Researcher: The target is archease from Rhabdothermincola, possibly just one domain of it: MNGNDRGPSSPPAGHRVVPHTADVIIEAWAPTKGQCLEHAVLALVESFVESDPGVEPDAVVAIPFTIDARTDDDQVVALLEEVIYVVETKAVVPIGVQLTVDAEGVAGTFDTVAAEAVELVGAVPKGVSRHGLEFRLRDRDGWWCRALVDV

The starting design is a 94-residue minibinder: SRAAELMIRSFLEFQERRGGAAARDFLHLRARHARRLLREFPEFADRDELLRRIDVLESGRFGSPEDQARRFAAMERIFAILRAEAAELRERRR

Predicted starting complex, target first:
């Protein structure tokens, strides 16, 4: 966990890629679980894709997804693995995501563009490590996610 | 082949950096993704044989790092075939 966030008890949603010597670490935070998951997806994509690709709106293709995992940790891992699947097998990159969380799991849509329409700034991840994985409601009502991404 | 040799070396370096457990987790992820791709495209020829090969590669006993690297390289080659065929099938469906 990065140093104590000093924002209010309900900080704004956000994400980042944490600078690291050899491995990629992503972090995401938001007031709700669903928003935190959305930001985790964006952080993963930002680790290997240019942050602001400038893509024409009509080049965006929506791809639906469902995640049947039940625990918080399994849901975030499965969601991030779904991003890897879509990138690897459909030659697209998610640049946006909308999802909902309910008792049955996580479901939503990736807003994708063709991989050749964006600049890759890193390697496509091999996977997401469960070692040191955090996905939990943090002190003072915010959701927090931290994951090591294998590259 | 040369491509296979480079892939094996790359996987050995990954195992050294991240450890054998992480390497096995990646092999399992690729297997799950390969099987999913086979389910999405019932048109694949040789589906039963490819599924059998995926099972053999995934179920192998824990062995040396070289054994795991060879399994990874074989799995990636299957995945590359599936990815290429899936791209062609998507194109035909349009």
């Amino acid at each position: 966990m990065n140093g104590n966030d000093r924002g209010p008890s309900s900080p704004p949603a956000g994400h980042r890629v944490v600078p690291h010597t050899a491995d990629v670490i992503i972090e995401a935070w938001a007031p709700t679980k669903g928003q935190c998951l959305e930001h985790a997806v964006l952080a993963l994509v930002e680790s290997f894709v240019e942050s602001d690709p400038g893509v024409e709106p009509d080049a965006v293709v929506a791809i639906p997804f469902t995640i049947d995992a039940r625990t918080d940790d399994d849901q975030v891992v499965a969601l991030l693995e779904e991003v890897i699947y879509v990138v690897e097998t459909k030659a697209v990159v998610p640049i946006g995501v909308q999802l909902t969380v309910d008792a049955e799991g996580v479901a939503g849509t990736f807003d994708t563009v063709a991989a050749e329409a964006v600049e890759l700034v890193g390697a496509v991840p091999k996977g997401v490590s469960r070692h040191g994985l955090e996905f939990r409601l943090r002190d003072r009502d915010g959701w927090w996610c931290r994951a090591l991404v294998d590259v | 082949s040369r491509a296979a040799e480079l892939m094996i070396r790359s996987f050995l370096e990954f195992q050294e950096r991240r450890g054998g457990a992480a390497a096995r987790d990646f092999l399992h992820l690729r297997a799950r993704h390969a099987r999913r791709l086979l389910r999405e495209f019932p048109e694949f020829a040789d589906r039963d044989e490819l599924l059998r090969r995926i099972d053999v590669l995934e179920s192998g006993r824990f062995g040396s790092p070289e054994d795991q690297a060879r399994r990874f390289a074989a799995m990636e080659r299957i995945f590359a075939i599936l990815r290429a065929e899936a791209a062609e099938l998507r194109e035909r469906r349009r």

Where do they meet?

Modeller: The site includes a target helix running through Glu81, Tyr85, Glu88 and Lys90, strands carrying Lys126 and Asp150, and loops bearing Asp23 and Ser129. It is largely acidic, and the binder's first, second and fourth helices meet it with arginines and hydrophobic side chains. All structures and changes in binding here come from computer prediction, with no laboratory measurement.

Researcher: The first trial puts leucine in place of the binder's Phe26. What happens?

Modeller: Predicted binding is about the same, so the starting sequence remains the working design. Both side chains, on the second helix, rest against the target's Lys126, which suggests that this contact needs no aromatic ring. The binder's Phe14 loses its own contact with that lysine.

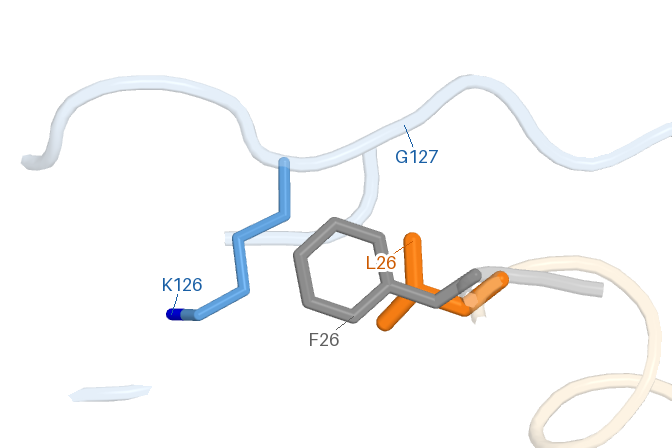
Leucine in place of Phe26 near the target's Lys126 and Gly127, with the old side chain gray, the new one orange and target residues blue. In every panel, a dashed line is a polar contact in that particular model; the description keeps to bonds found in a majority of the models.

Researcher: What about alanine in place of Leu82, on the binder's fourth helix?

Modeller: That is predicted to improve binding, and it joins the working design. Neither residue makes lasting contact with the target, so the effect is presumably indirect. The binder's Arg30 now lies along the target's Lys126 and hydrogen bonds to its backbone, while the binder's His33 trades Ile84 for Glu81 and Phe14 leaves Lys126. A smaller side chain may let the helices settle differently.

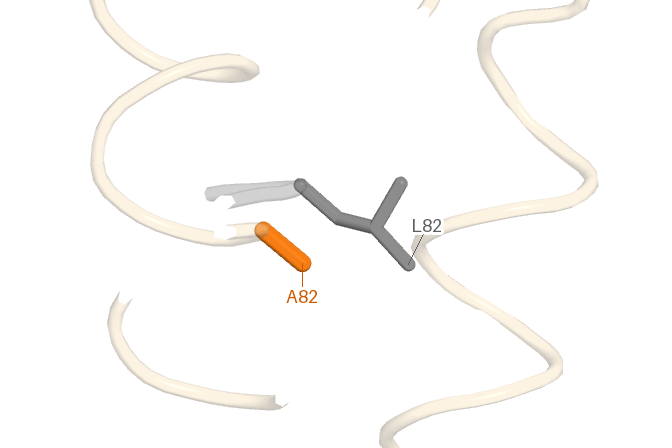
Alanine in place of Leu82, with no target residue close enough to be drawn.

Researcher: And threonine in place of Leu29, on the second helix?

Modeller: The design is predicted to bind more weakly, so leucine stays. Leucine touches the target's Glu81 and Gly127. Threonine adds a hydrogen bond to Glu81 but no longer reaches Gly127, and the binder's Arg30 loses its backbone bond to Lys126. Filling this space seems to matter more than the polar contact, even with a new salt bridge from the binder's Glu76 to Lys126.

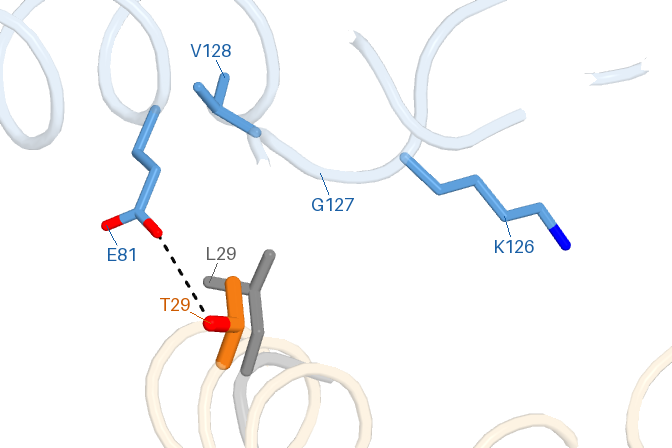
Threonine in place of Leu29, beside the target's Glu81, Lys126, Gly127 and Val128.

Researcher: The binder's Arg90 sits near the target's Lys90. How does glutamate in place of Arg90 fare?

Modeller: It is predicted to impair binding severely and is dropped. Glutamate does form a salt bridge with Lys90, as does the binder's Glu40. But arginine, despite its like charge, lies against that lysine and donates a hydrogen bond to the backbone of the target's Thr89, which glutamate cannot do. Those contacts may be worth more than the charge pairing. The binder's Arg17, Phe26 and Arg30 also lose contacts.

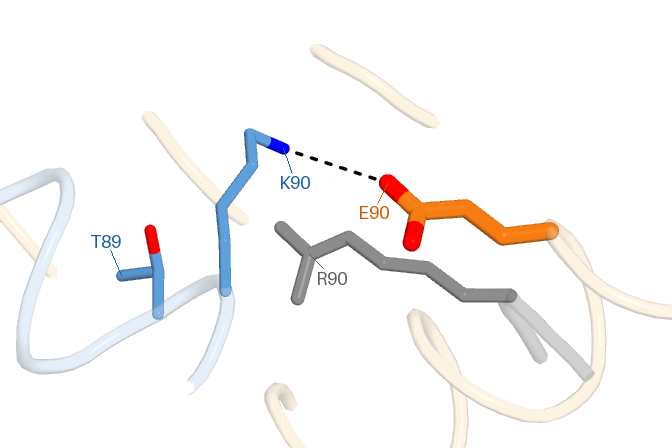
Glutamate in place of Arg90, next to the target's Thr89 and Lys90.

Researcher: What does glutamate in place of the binder's Arg30 do?

Modeller: Predicted binding weakens sharply, and the change is discarded. Arginine reaches from the second helix to two parts of the target, forming a salt bridge with Glu88 and a hydrogen bond to the backbone of Lys126. The variant has no reliable placement, so its contacts are unknown, but glutamate would supply neither interaction and would probably repel Glu88.

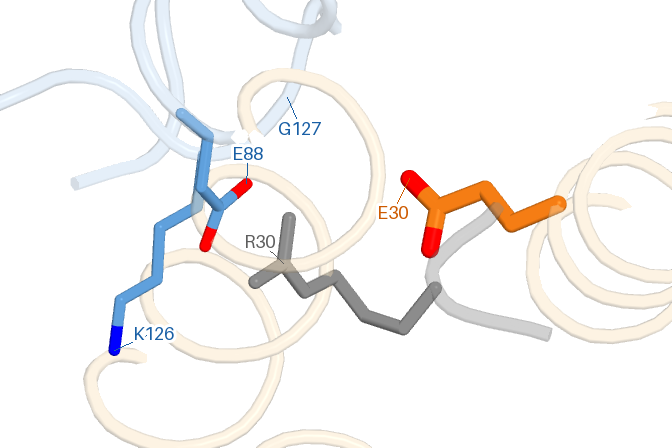
Glutamate in place of Arg30, laid onto the earlier design's pose near the target's Glu88, Lys126 and Gly127.

Researcher: Suppose the binder has histidine in place of Arg30, glutamine in place of His33 and serine in place of Arg83.

Modeller: That combination is predicted to bind far more weakly, and none of it is kept. In the working design, both arginines form salt bridges with the target's Glu88, and His33 touches Glu81 and Tyr85. The variant cannot be positioned with confidence. Removing both charged partners of Glu88 is a plausible cause, though the three effects cannot be separated.

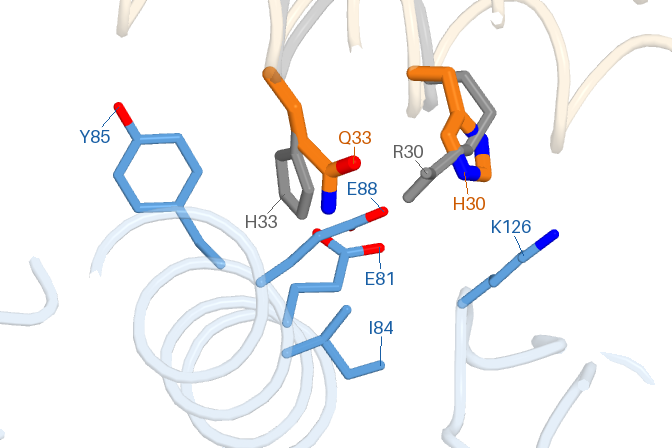
Glutamine in place of His33 and histidine in place of Arg30, laid onto the earlier design's pose by the target's Glu81, Ile84, Tyr85, Glu88 and Lys126.

Researcher: How about lysine in place of Arg18, with glutamate in place of Asp25?

Modeller: Together they are predicted to strengthen binding, and both enter the working design. On the binder's first helix, lysine keeps arginine's salt bridges to the target's Asp23 and Asp150 but gives up Ser129 and Leu148. Position 25 has no persistent target contact either way. Elsewhere there are gains and losses, including a new hydrogen bond from the binder's Arg17 to the backbone of Val151. The contacts don't reveal which change helps.

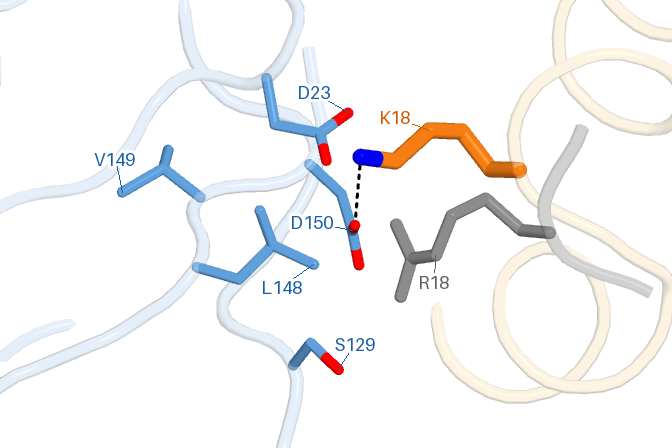
Lysine in place of Arg18, among the target's Asp23, Ser129, Leu148, Val149 and Asp150.

Researcher: Then what of arginine in place of Lys18, leucine in place of Phe26 and phenylalanine in place of His33?

Modeller: This variant is predicted to bind more tightly and becomes the working design. Arginine recovers the target's Ser129 and Leu148, keeping the bridge to Asp150 but not Asp23. Leucine touches both Lys126 and Asp150. Phenylalanine adds Glu81 to histidine's contacts with Ile84 and Tyr85, and its nonpolar ring plausibly suits that hydrophobic pair. The binder's Arg30 also bonds to the Lys126 backbone, though Arg83 loses its salt bridge to Glu88. No single change can be given the credit.

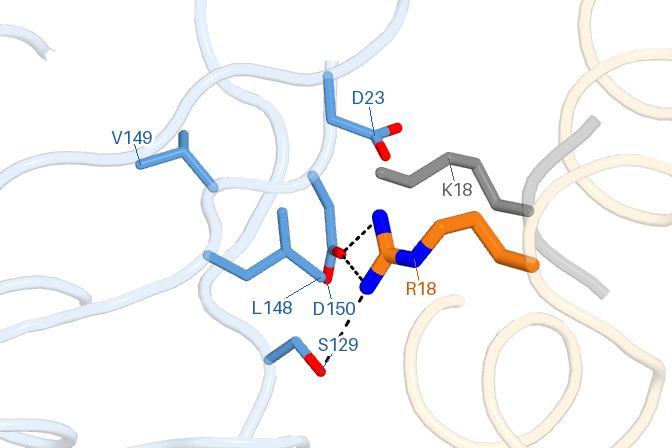
Arginine in place of Lys18, with the target's Asp23, Ser129, Leu148, Val149 and Asp150.

Researcher: What follows from tyrosine in place of the binder's Leu26?

Modeller: It is predicted to weaken binding, so Leu26 remains. Tyrosine still touches the target's Lys126 but loses Asp150. Nearby, the binder's Leu29 leaves Gly127 and Arg30 leaves Lys126. Since phenylalanine and leucine were about equal in an earlier background, the ring alone may not be the problem; the added hydroxyl could be disturbing the fit.

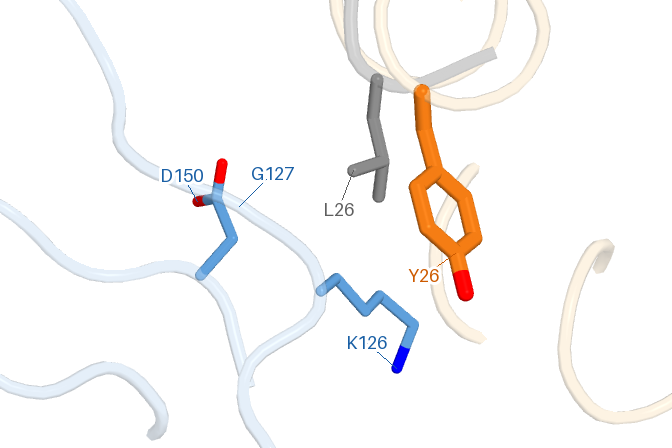
Tyrosine in place of Leu26, near the target's Lys126, Gly127 and Asp150.

Researcher: Take tyrosine in place of Arg18, methionine in place of Leu37 and tyrosine in place of Arg90.

Modeller: The set is predicted to impair binding greatly and is not adopted. The binder's Tyr18 hydrogen bonds to the target's Asp23 and touches His131 and Leu148, but the salt bridge to Asp150 is gone. Methionine keeps leucine's contacts with Tyr85 and Thr89, without the backbone hydrogen bond to Tyr85. The binder's Tyr90 makes no sustained contact at all. Its Glu25 gains hydrogen bonds to Ser129 and Arg130, apparently too little to compensate. Losing the two arginines may explain the result, but neither is isolated here.

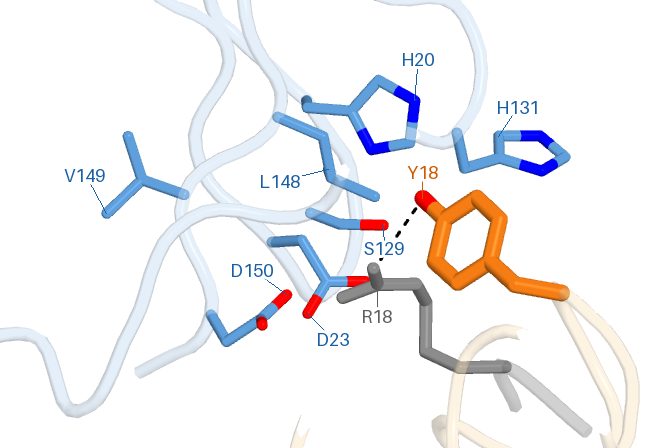
Tyrosine in place of Arg18, surrounded by target residues including Asp23, Ser129, His131, Leu148 and Asp150.

Researcher: And isoleucine in place of Phe14, on the binder's first helix?

Modeller: Binding is predicted to weaken, and phenylalanine is retained. Its ring rests against the target's Asp150, whereas isoleucine makes no consistent contact. Being hydrophobic seems insufficient here; the side chain probably needs the ring's reach.

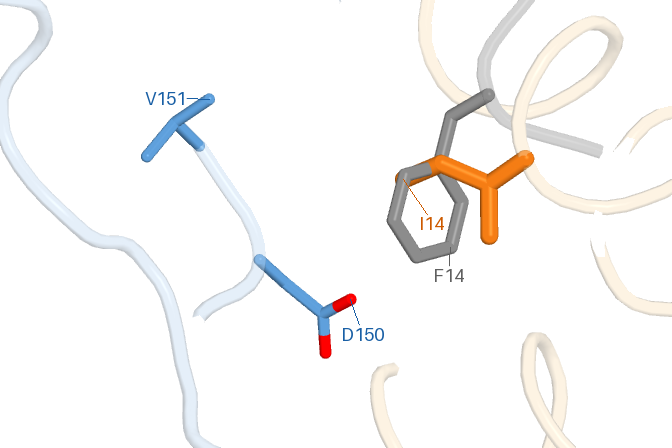
Isoleucine in place of Phe14, near the target's Asp150 and Val151.

Researcher: What comes of tryptophan in place of Leu29 plus arginine in place of Leu37?

Modeller: The pair is predicted to bind much more weakly, so both leucines stay. One fits against the target's Glu81 and Gly127, the other against Tyr85 and Thr89. No dependable arrangement emerges for the variant. Tryptophan may crowd the first spot, or arginine may bring an unwelcome charge to the second.

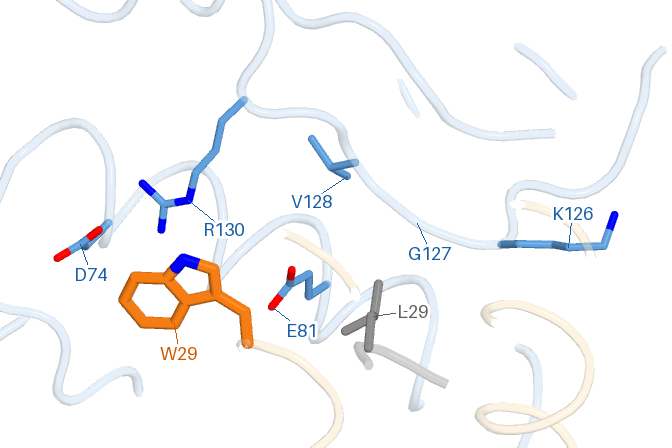
Tryptophan in place of Leu29, laid onto the earlier design's pose near target residues including Glu81, Lys126, Gly127 and Val128.

Researcher: Consider phenylalanine in place of Arg18, aspartate in place of Leu29 and tyrosine in place of Leu37.

Modeller: These are predicted to weaken binding drastically, and the working design is unchanged. How the variant would sit is uncertain, so any explanation is inference. Phenylalanine cannot make arginine's polar bonds to the target's Asp150 and Ser129, aspartate would put a negative charge beside Glu81, and tyrosine adds bulk against Tyr85 and Thr89. Any of them could contribute.

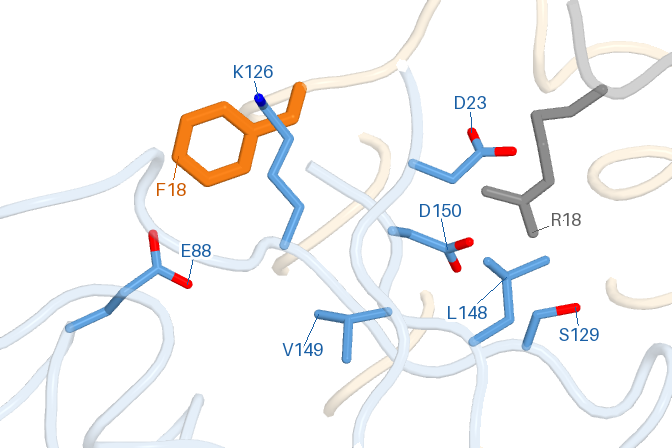
Phenylalanine in place of Arg18, laid onto the earlier design's pose near target residues including Asp23, Ser129, Leu148 and Asp150.

Researcher: How does the binder do with tyrosine in place of Arg30 and histidine in place of Phe79?

Modeller: It is predicted to bind far more weakly, and neither change is carried forward. Arg30 bridges to the target's Glu88, while Phe79, on the fourth helix, covers Glu88 and Thr89. The variant's position is unresolved, but it removes a positive charge and makes a ring more polar around the same glutamate, and either could be costly.

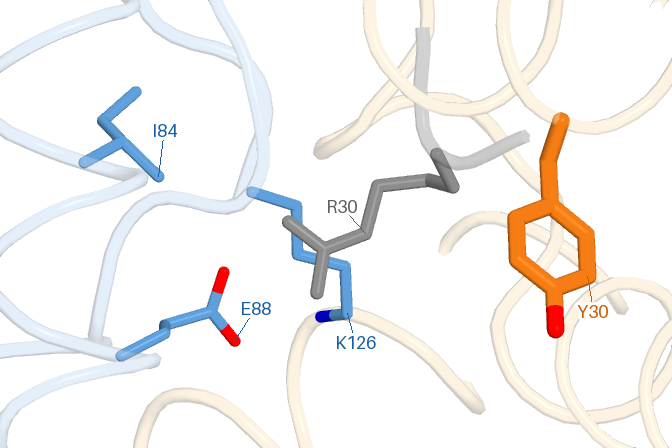
Tyrosine in place of Arg30, laid onto the earlier design's pose by the target's Ile84, Glu88 and Lys126.

Researcher: What about methionine in place of Leu26, phenylalanine in place of Leu29 and tyrosine in place of Arg30?

Modeller: The three are predicted to impair binding heavily and are set aside. Methionine keeps the target's Asp150 but loses Lys126, while phenylalanine adds Val128 to leucine's contacts. Tyrosine touches Lys126 without arginine's backbone bond or its bridge to Glu88. New salt bridges from the binder's Arg83 to Glu88 and Arg18 to Asp23 don't appear to make up for this. The loss of Arg30 fits the earlier trials, though the other changes may share the blame.

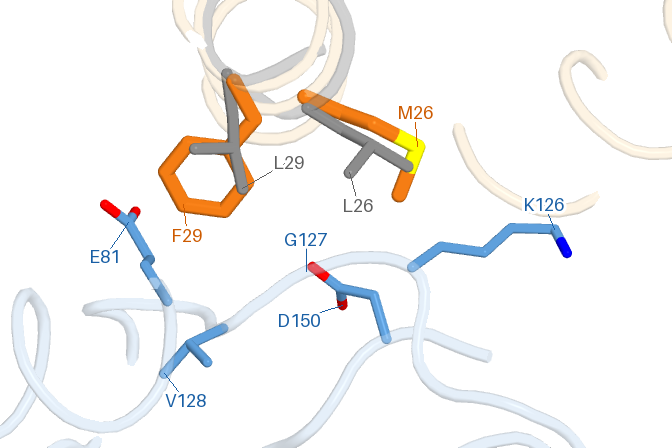
Phenylalanine in place of Leu29 and methionine in place of Leu26, beside the target's Glu81, Lys126, Gly127, Val128 and Asp150.

Researcher: Which design comes out best overall?

Modeller: The one carrying Glu25, Leu26, Phe33 and Ala82, which is predicted to bind far more tightly than the start, with a confidently modelled interface: SRAAELMIRSFLEFQERRGGAAARELLHLRARFARRLLREFPEFADRDELLRRIDVLESGRFGSPEDQARRFAAMERIFAIARAEAAELRERRR

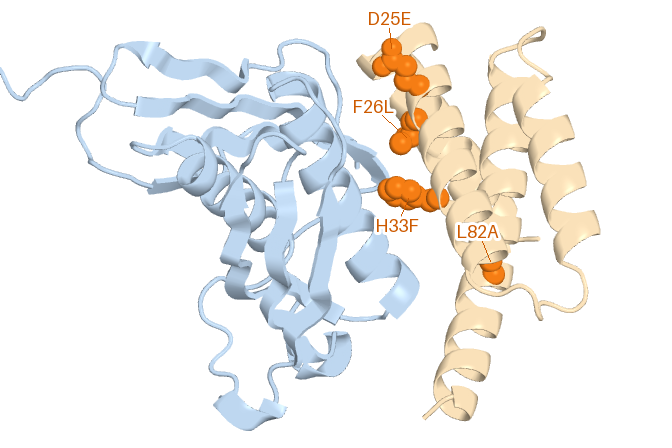
The whole final complex, with the target pale blue, the binder pale orange and side chains that differ from the start as orange spheres.

Researcher: So what does this target want from a binder?

Modeller: The predictions favor long, positively charged side chains that also make hydrogen bonds. The binder's Arg30 links the target's Glu88 to the Lys126 backbone, and every variant lacking it fares far worse. Arg90 holds the Thr89 backbone despite the neighboring lysine. Position 18 appears to suit arginine or lysine facing Asp150. Arg17, Arg32 and Arg36 pair with Asp23, Glu81 and Glu82, though no trial changes them.

Among these charges, the predictions favor well-fitted hydrophobic residues: phenylalanine at 14, leucine or phenylalanine at 26, and leucine at 29. Phe33, Leu37 and Phe79 cover the target's helix, although the evidence for them comes only from combined changes. Alanine is preferred to leucine at 82, without touching the target. The things to avoid are glutamate at 30 or 90, isoleucine at 14, tyrosine at 26 and threonine at 29, and more generally giving up a close fit for a tempting new salt bridge or hydrogen bond.